The target is an archaeal RNA-binding protein of the YhbY family, or possibly one domain of it. The binding site combines a face of its N-terminal helix, nearby strand residues, a tyrosine-bearing loop and the lysine-rich C-terminal tail.

Target sequence: MDKIKLKQHAKNLQPVLRIGKNGINENVVIEVEKLLKKRYIIKIKVLNNCPIEDIKQIIEFVLTKTGSELVSKVGNTFTIYRRKAKAK

The starting design, a 70-residue helical minibinder: SELTAEEIIALYEYLIETNEEFLEFAEENAFQIVNAVAEALYDQVETEEENEEYSEMVFEFFEELLEKLA

Here is the predicted structure of the unmutated complex.
């Protein structure tokens, strides 16, 4: 897979979830799950007011809790997908 | 009146192969296209068997699209 092409496609995807001052918590997992039930690939933005400085910790939490995979990470955004949708 | 999962995928594949403007859009926005396919197919899921089948169809579409655009 060409990493330049992945970043290019991720660049044009709009964030659908923002992680802000409350950091990562169960509500973030709930919202990611709702989004992945309808969408294959989503972009998540970490806002500057988020108390967690290392975005890699946020990414690992989300991937682990939702069973998703990382497509790309660019600045304060990361893009994930999940191969199998969960049943409604 | 609703298109089947196979017809939806065939429509997108047809557009990619025949419509120059759509192909140019896809070269920059493959993820948006995969999401449109996924939303359409996931709306039709009623059983666990369909969920597995349609999820695999979306995954195969995604892989083939990225391979074509590479």
């Amino acid at each position: 897979m060409d990493k330049i092409k992945l970043k290019q496609h991720a660049k044009n995807l709009q964030p659908v979830l923002r992680i802000g001052k409350n950091g990562i918590n169960e509500n973030v997992v709930i919202e990611v799950e709702k989004l992945l039930k309808k969408r294959y690939i989503i972009k998540i933005k970490v806002l500057n007011n988020c108390p967690i400085e290392d975005i890699k910790q946020i990414i690992e939490f989300v991937l682990t809790k939702t069973g998703s995979e990382l497509v790309s990470k660019v600045g304060n955004t990361f893009t994930i997908y999940r191969r199998k949708a969960k049943a409604k | 009146s609703e298109l089947t999962a196979e017809e939806i995928i065939a429509l997108y594949e047809y557009l990619i192969e025949t419509n120059e403007e759509f192909l140019e859009f896809a070269e920059e926005n493959a993820f948006q296209i995969v999401n449109a396919v996924a939303e359409a197919l996931y709306d039709q899921v009623e059983t666990e068997e369909e969920n597995e089948e349609y999820s695999e169809m979306v995954f195969e579409f995604f892989e083939e699209l990225l391979e074509k655009l590479a």

Every structure and binding outcome here is a prediction, with no experimental measurement behind it. Each variant adds a binder mutation to the incumbent, the best design so far, and is compared with it.

## Variant 1: V34L

Binder V34, in helix 2, rests against target Y40. With leucine here, the modelled interface deteriorates sharply. No reliable binding arrangement emerges, perhaps because the longer side chain crowds the tyrosine.

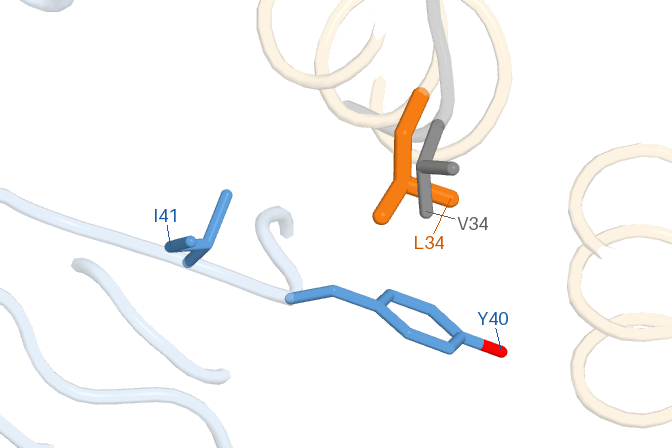
V34L near target Y40 and I41, with the old side chain in gray, the new one in orange and target residues in blue. Only one of the repeated predictions is pictured each time, with dashes for its possible hydrogen bonds; some don't hold up in repeat predictions, and the text doesn't count them.

## Variant 2: A38G

One turn along, binder A38 also leans on target Y40. Removing its methyl group is predicted to diminish binding. Glycine only grazes target K38 and Y40, and binder V34 loses its Y40 contact too. New contacts with target K38 and R39 apparently cannot make up for the looser packing.

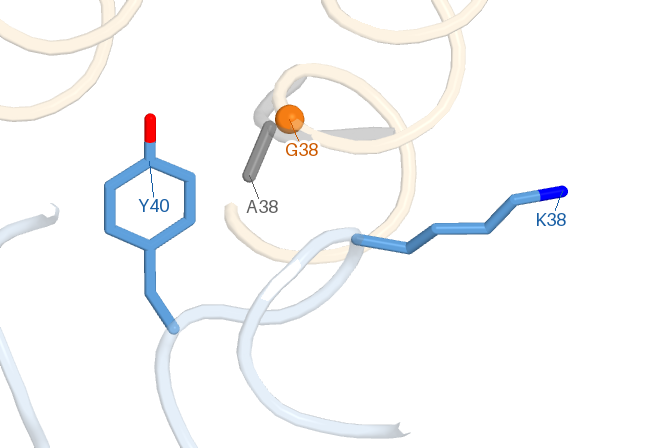
A38G beside target K38 and Y40.

## Variant 3: S55F

In helix 3, binder S55 lies against target K84 and hydrogen-bonds to the backbone of A85. Phenylalanine makes a far poorer predicted binder. Its placement on the target is uncertain; the ring cannot replace that hydrogen bond and probably lacks room.

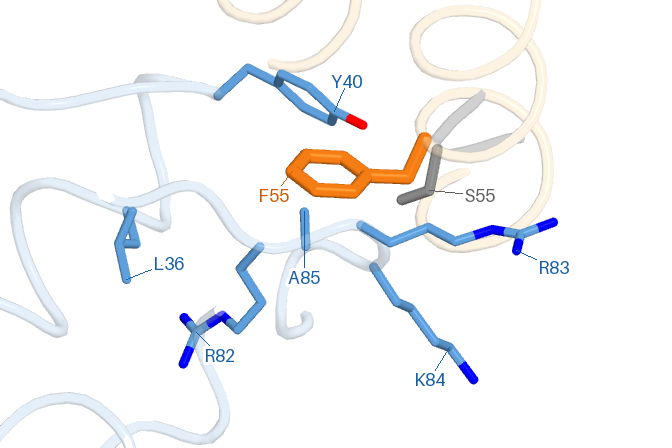
S55F overlaid on the earlier design's pose, near target Y40, R83, K84 and A85.

## Variant 4: L69Q

Binder L69, near the end of helix 3, only brushes target H9. Glutamine is predicted to be strongly deleterious, leaving no dependable model of the complex. So slight a contact does not explain this, though leucine may help hold the binder's helices together.

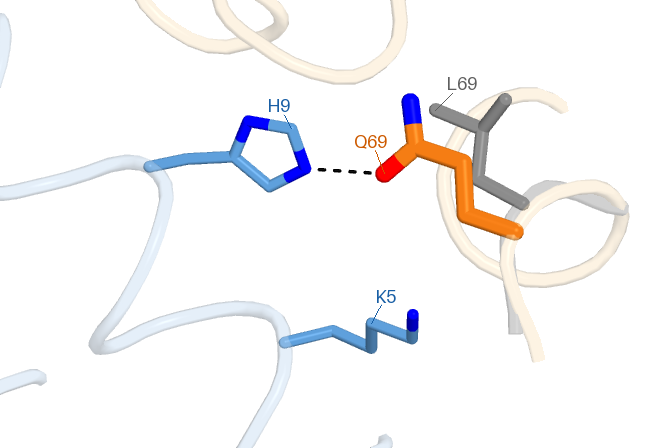
L69Q near target K5 and H9.

## Variant 5: E28S

Binder E28, in helix 2, makes a backbone hydrogen bond with target N12. With serine, the modelled interface improves. The backbone now bonds to target H9 as well, while binder F59 gains contact with target Y81 and binder F62 loses I41. A smaller side chain may let this segment settle against the target helix. E28S becomes the incumbent.

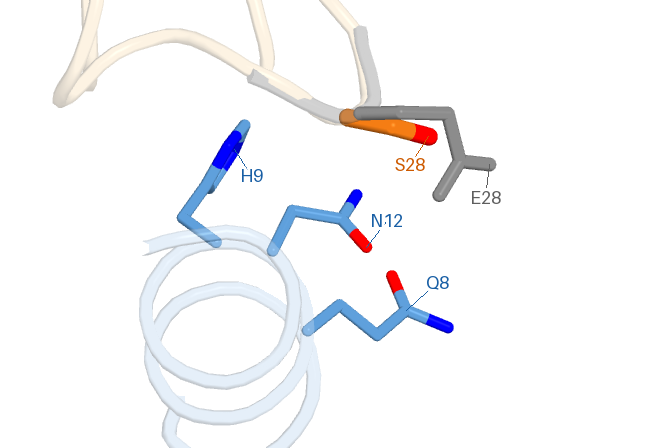
E28S beside target Q8, H9 and N12.

## Variant 6: N35I

Binder N35 hydrogen-bonds to the backbone of target Y40 and I41 and nestles against I41. Isoleucine makes the modelled interaction much weaker, with no convincing docked structure. A hydrocarbon side chain would leave those backbone groups without their polar partner.

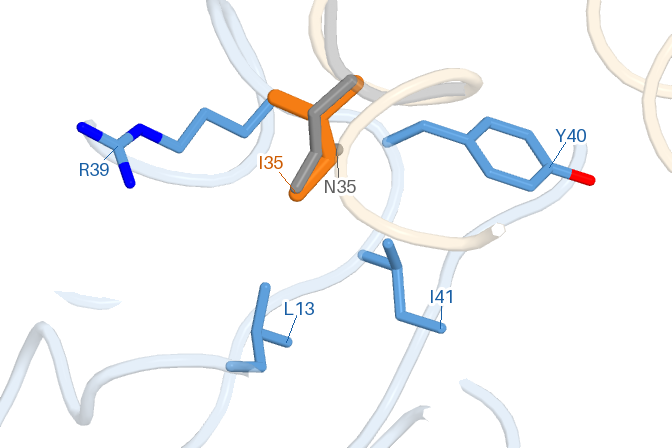
N35I overlaid on the earlier design's pose, near target L13, R39, Y40 and I41.

## Variant 7: N51D

In the incumbent, N51 of helix 3 hydrogen-bonds to the backbone of target K86. The similarly shaped aspartate is predicted to diminish binding greatly. It forms a salt bridge with target K84, but the K86 bond disappears, and binder Y42 and S55 lose their contacts with target A85. Trading a hydrogen-bond donor for a charge may shift the target's tail.

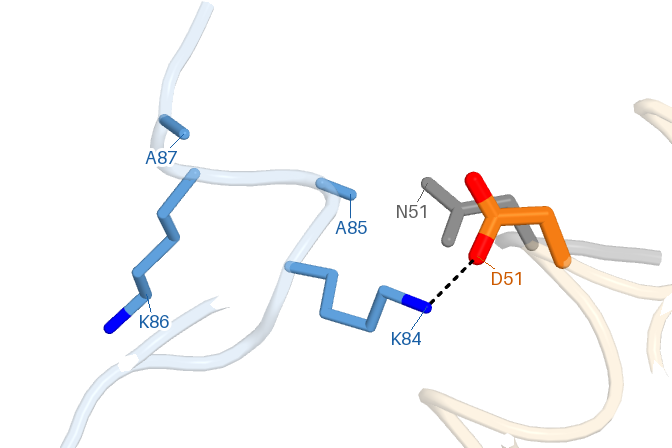
N51D beside target K84, A85, K86 and A87.

## Variant 8: A26T

Binder A26, in helix 2, sits at the edge of the interface, scarcely reaching target H9. Threonine gives a poorer predicted binder. It is just as peripheral, but binder S28 and N29 lose their backbone hydrogen bonds to H9, suggesting that extra bulk disturbs the local backbone.

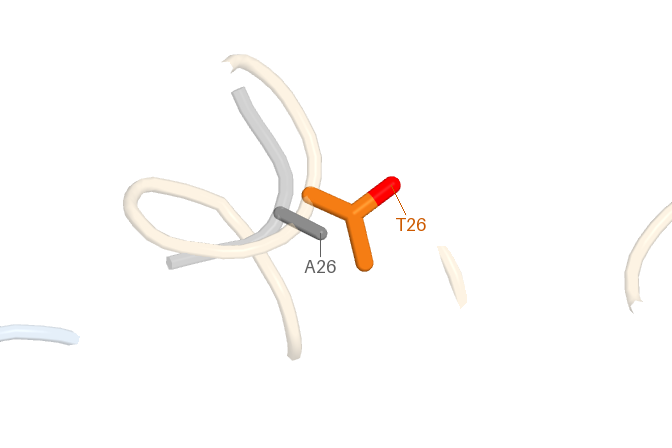
A26T, with no target residue close enough to be drawn.

## Variant 9: A26N

The same alanine, with its glancing contact to target H9, now becomes asparagine. The modelled interface deteriorates severely, and no binding mode is credible. Both replacements are larger and less helix-friendly than alanine, so the cost may lie in the binder's own shape.

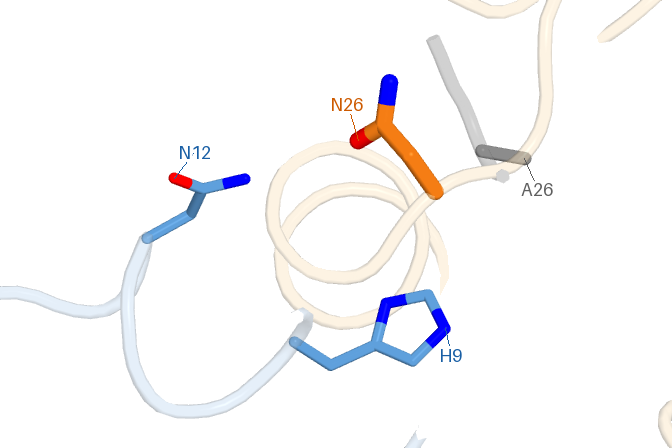
A26N overlaid on the earlier design's pose, near target H9 and N12.

## Variant 10: E27R

Binder E27 likewise makes only faint contact with target H9. Reversing its charge is predicted to be deleterious. R27 gains a backbone hydrogen bond to H9 and binder S28 bonds to target Q8, although binder F59 leaves target Y81. These changes offer no clear explanation; added positive charge may suit this basic target poorly.

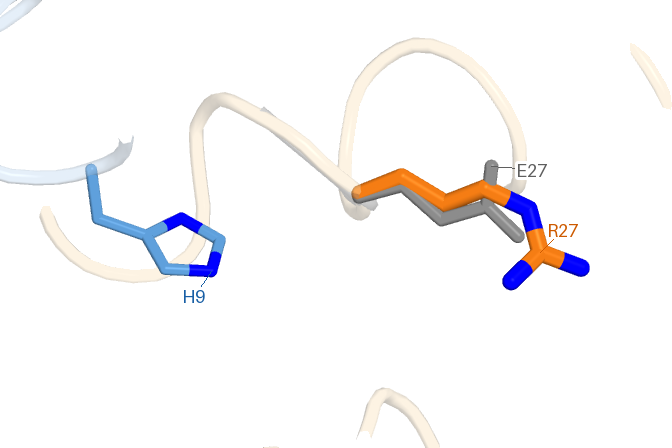
E27R beside target H9.

## Variant 11: N29T

The backbone of binder N29 hydrogen-bonds to target H9. With threonine, the modelled interaction gets far weaker and the binder's position becomes uncertain. Asparagine tolerates backbone angles that branched threonine disfavors, which could matter here.

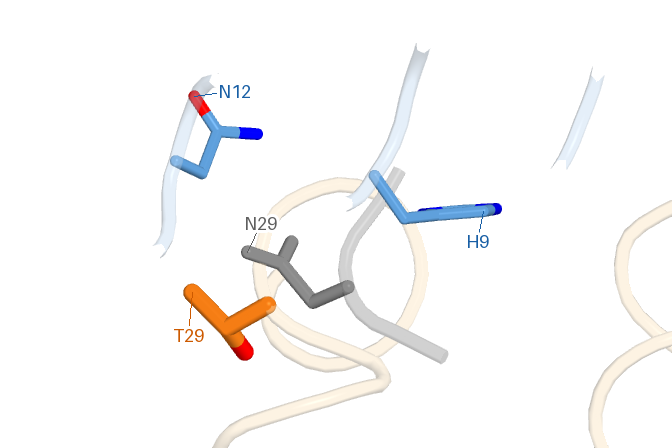
N29T near target H9 and N12.

## Variant 12: Y42E

Binder Y42, in helix 2, lies against target K38 and A85. Glutamate is predicted to be highly deleterious. It forms salt bridges with target K37 and K84 but gives up A85, and binder N35 stops packing against target I41. Exposed charge pairs seem a poor substitute for the broad ring.

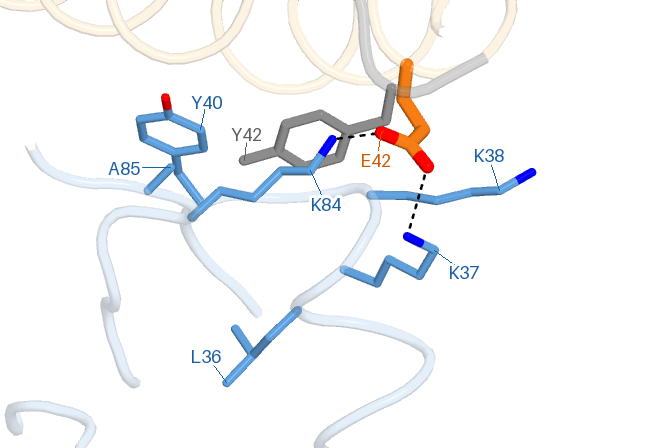
Y42E among target K37, K38, Y40, K84 and A85.

## Variant 13: F31Y

Binder F31 fills a largely hydrophobic pocket formed by target L6, H9, A10, L13, I41, V71 and T79. Adding a hydroxyl is predicted to diminish binding. Tyrosine keeps most of that packing and hydrogen-bonds to the backbone of L6, but loses T79, while binder S28 loses its bond to H9. Burying the polar group may cost more than its bond repays.

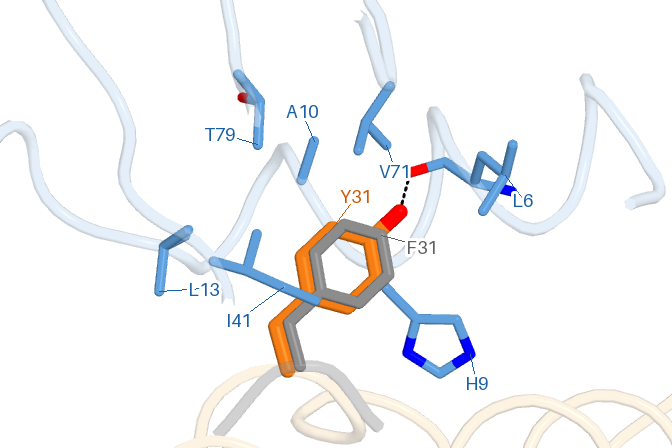
F31Y among target L6, H9, A10, L13, I41, V71 and T79.

## Variant 14: Y42I

Isoleucine now replaces the binder tyrosine that touches target K38 and A85. The result is a much poorer predicted binder, without a trustworthy pose. Taken with Y42E, this suggests that neither charge nor hydrophobicity alone replaces tyrosine's reach and flat shape.

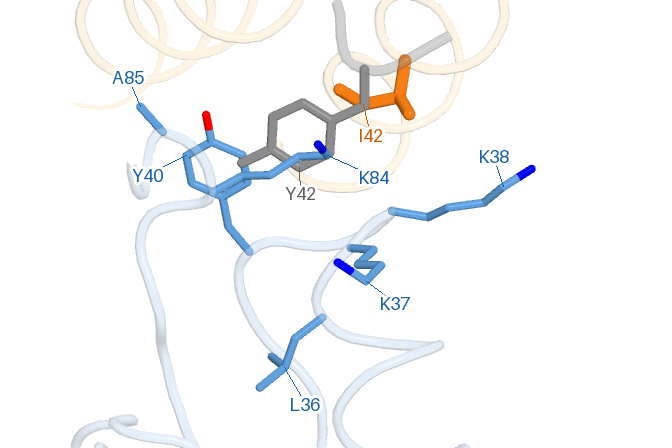
Y42I among target K37, K38, Y40, K84 and A85.

## Variant 15: A38I

Binder A38, packed against target Y40, becomes the bulkier isoleucine. The modelled interface deteriorates drastically, and the complex has no well-defined arrangement. Since glycine also fared worse, the space beside Y40 appears to suit a single methyl group.

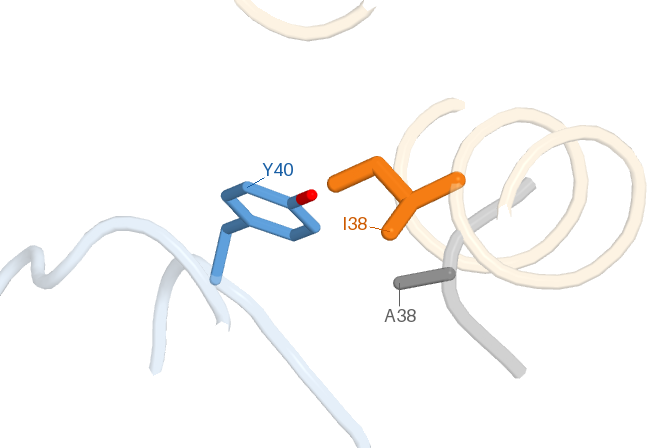
A38I beside target Y40.

## Variant 16: E48R

In the incumbent, E48 of helix 3 just skims target A87 and K88. Arginine makes the modelled interaction much weaker, leaving the docking unresolved. The sparse contacts explain little, but repulsion from the target's lysine-rich tail is plausible.

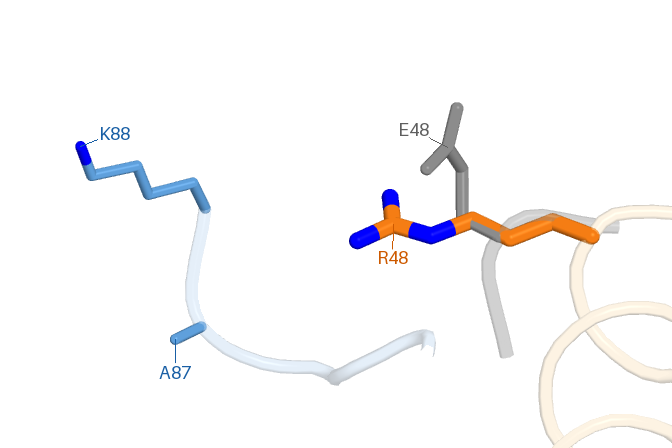
E48R near target A87 and K88.

## Variant 17: S55F

This mutation returns, now alongside E28S, where binder S55 still touches target K84 and bonds to the backbone of A85. It is again predicted to be strongly deleterious, with no reliable pose. The ring seems too bulky in either background.

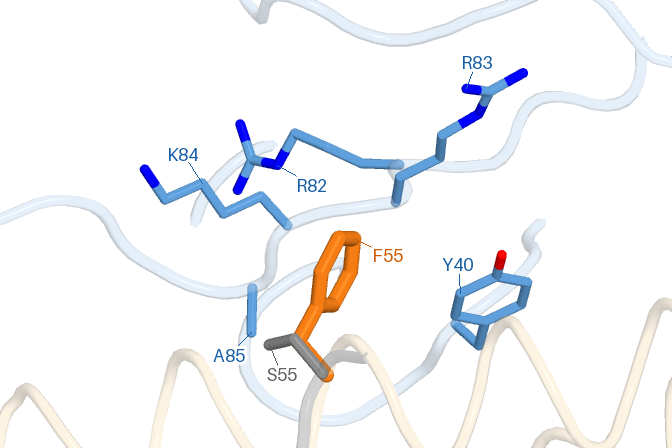
S55F overlaid on the earlier design's pose, near target Y40, R82, R83, K84 and A85.

## Variant 18: F59E

Binder F59, in helix 3, rests on target Y81 and R83. Glutamate is predicted to boost binding. It hydrogen-bonds to target Y40 and the backbone of K84 and A85, and packs against Y40, R83 and A85. Binder E39 also gains a backbone hydrogen bond with target K38. The carboxylate probably helps by tying the target's loop and tail together in positively charged surroundings. F59E is carried forward.

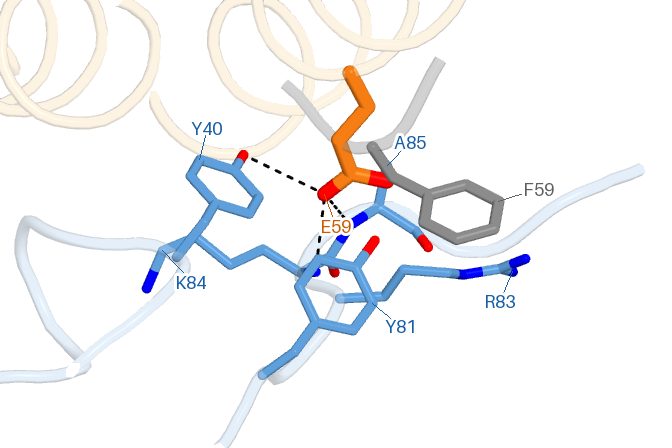
F59E among target Y40, Y81, R83, K84 and A85.

## What this target wants from a binder

The best design combines E28S and F59E. It is a far better predicted binder than the start, with a confidently modelled interface.

Final sequence: SELTAEEIIALYEYLIETNEEFLEFAESNAFQIVNAVAEALYDQVETEEENEEYSEMVEEFFEELLEKLA

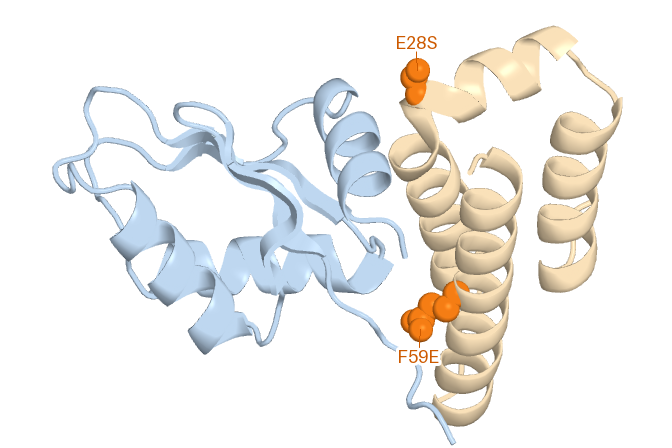
The final complex, with the target in pale blue, the binder in pale orange and the side chains that differ from the start as orange spheres.

At the target's N-terminal helix, the predictions favor phenylalanine at binder position 31, filling the hydrophobic pocket, and a backbone that can hydrogen-bond to target H9 and N12. Binder A26, S28 and N29 seem to support that shape.

Around target Y40, they favor close packing from binder V34 and A38, an amide at position 35 to meet the target backbone, and tyrosine's ring at 42. Along the target's tail, they prefer asparagine at binder position 51, a small polar residue at 55 and glutamate at 59. Binder L69 is also worth keeping, though its role is unclear.

The predictions argue against extra bulk at binder positions 26, 34, 38 and 55, a hydroxyl on the ring at 31, and arginine at 27 or 48. Negative charge alone is not enough for this basic target: new salt bridges at 42 and 51 accompany much weaker predicted binding, whereas the favored glutamate at 59 both packs against the target and hydrogen-bonds to its backbone.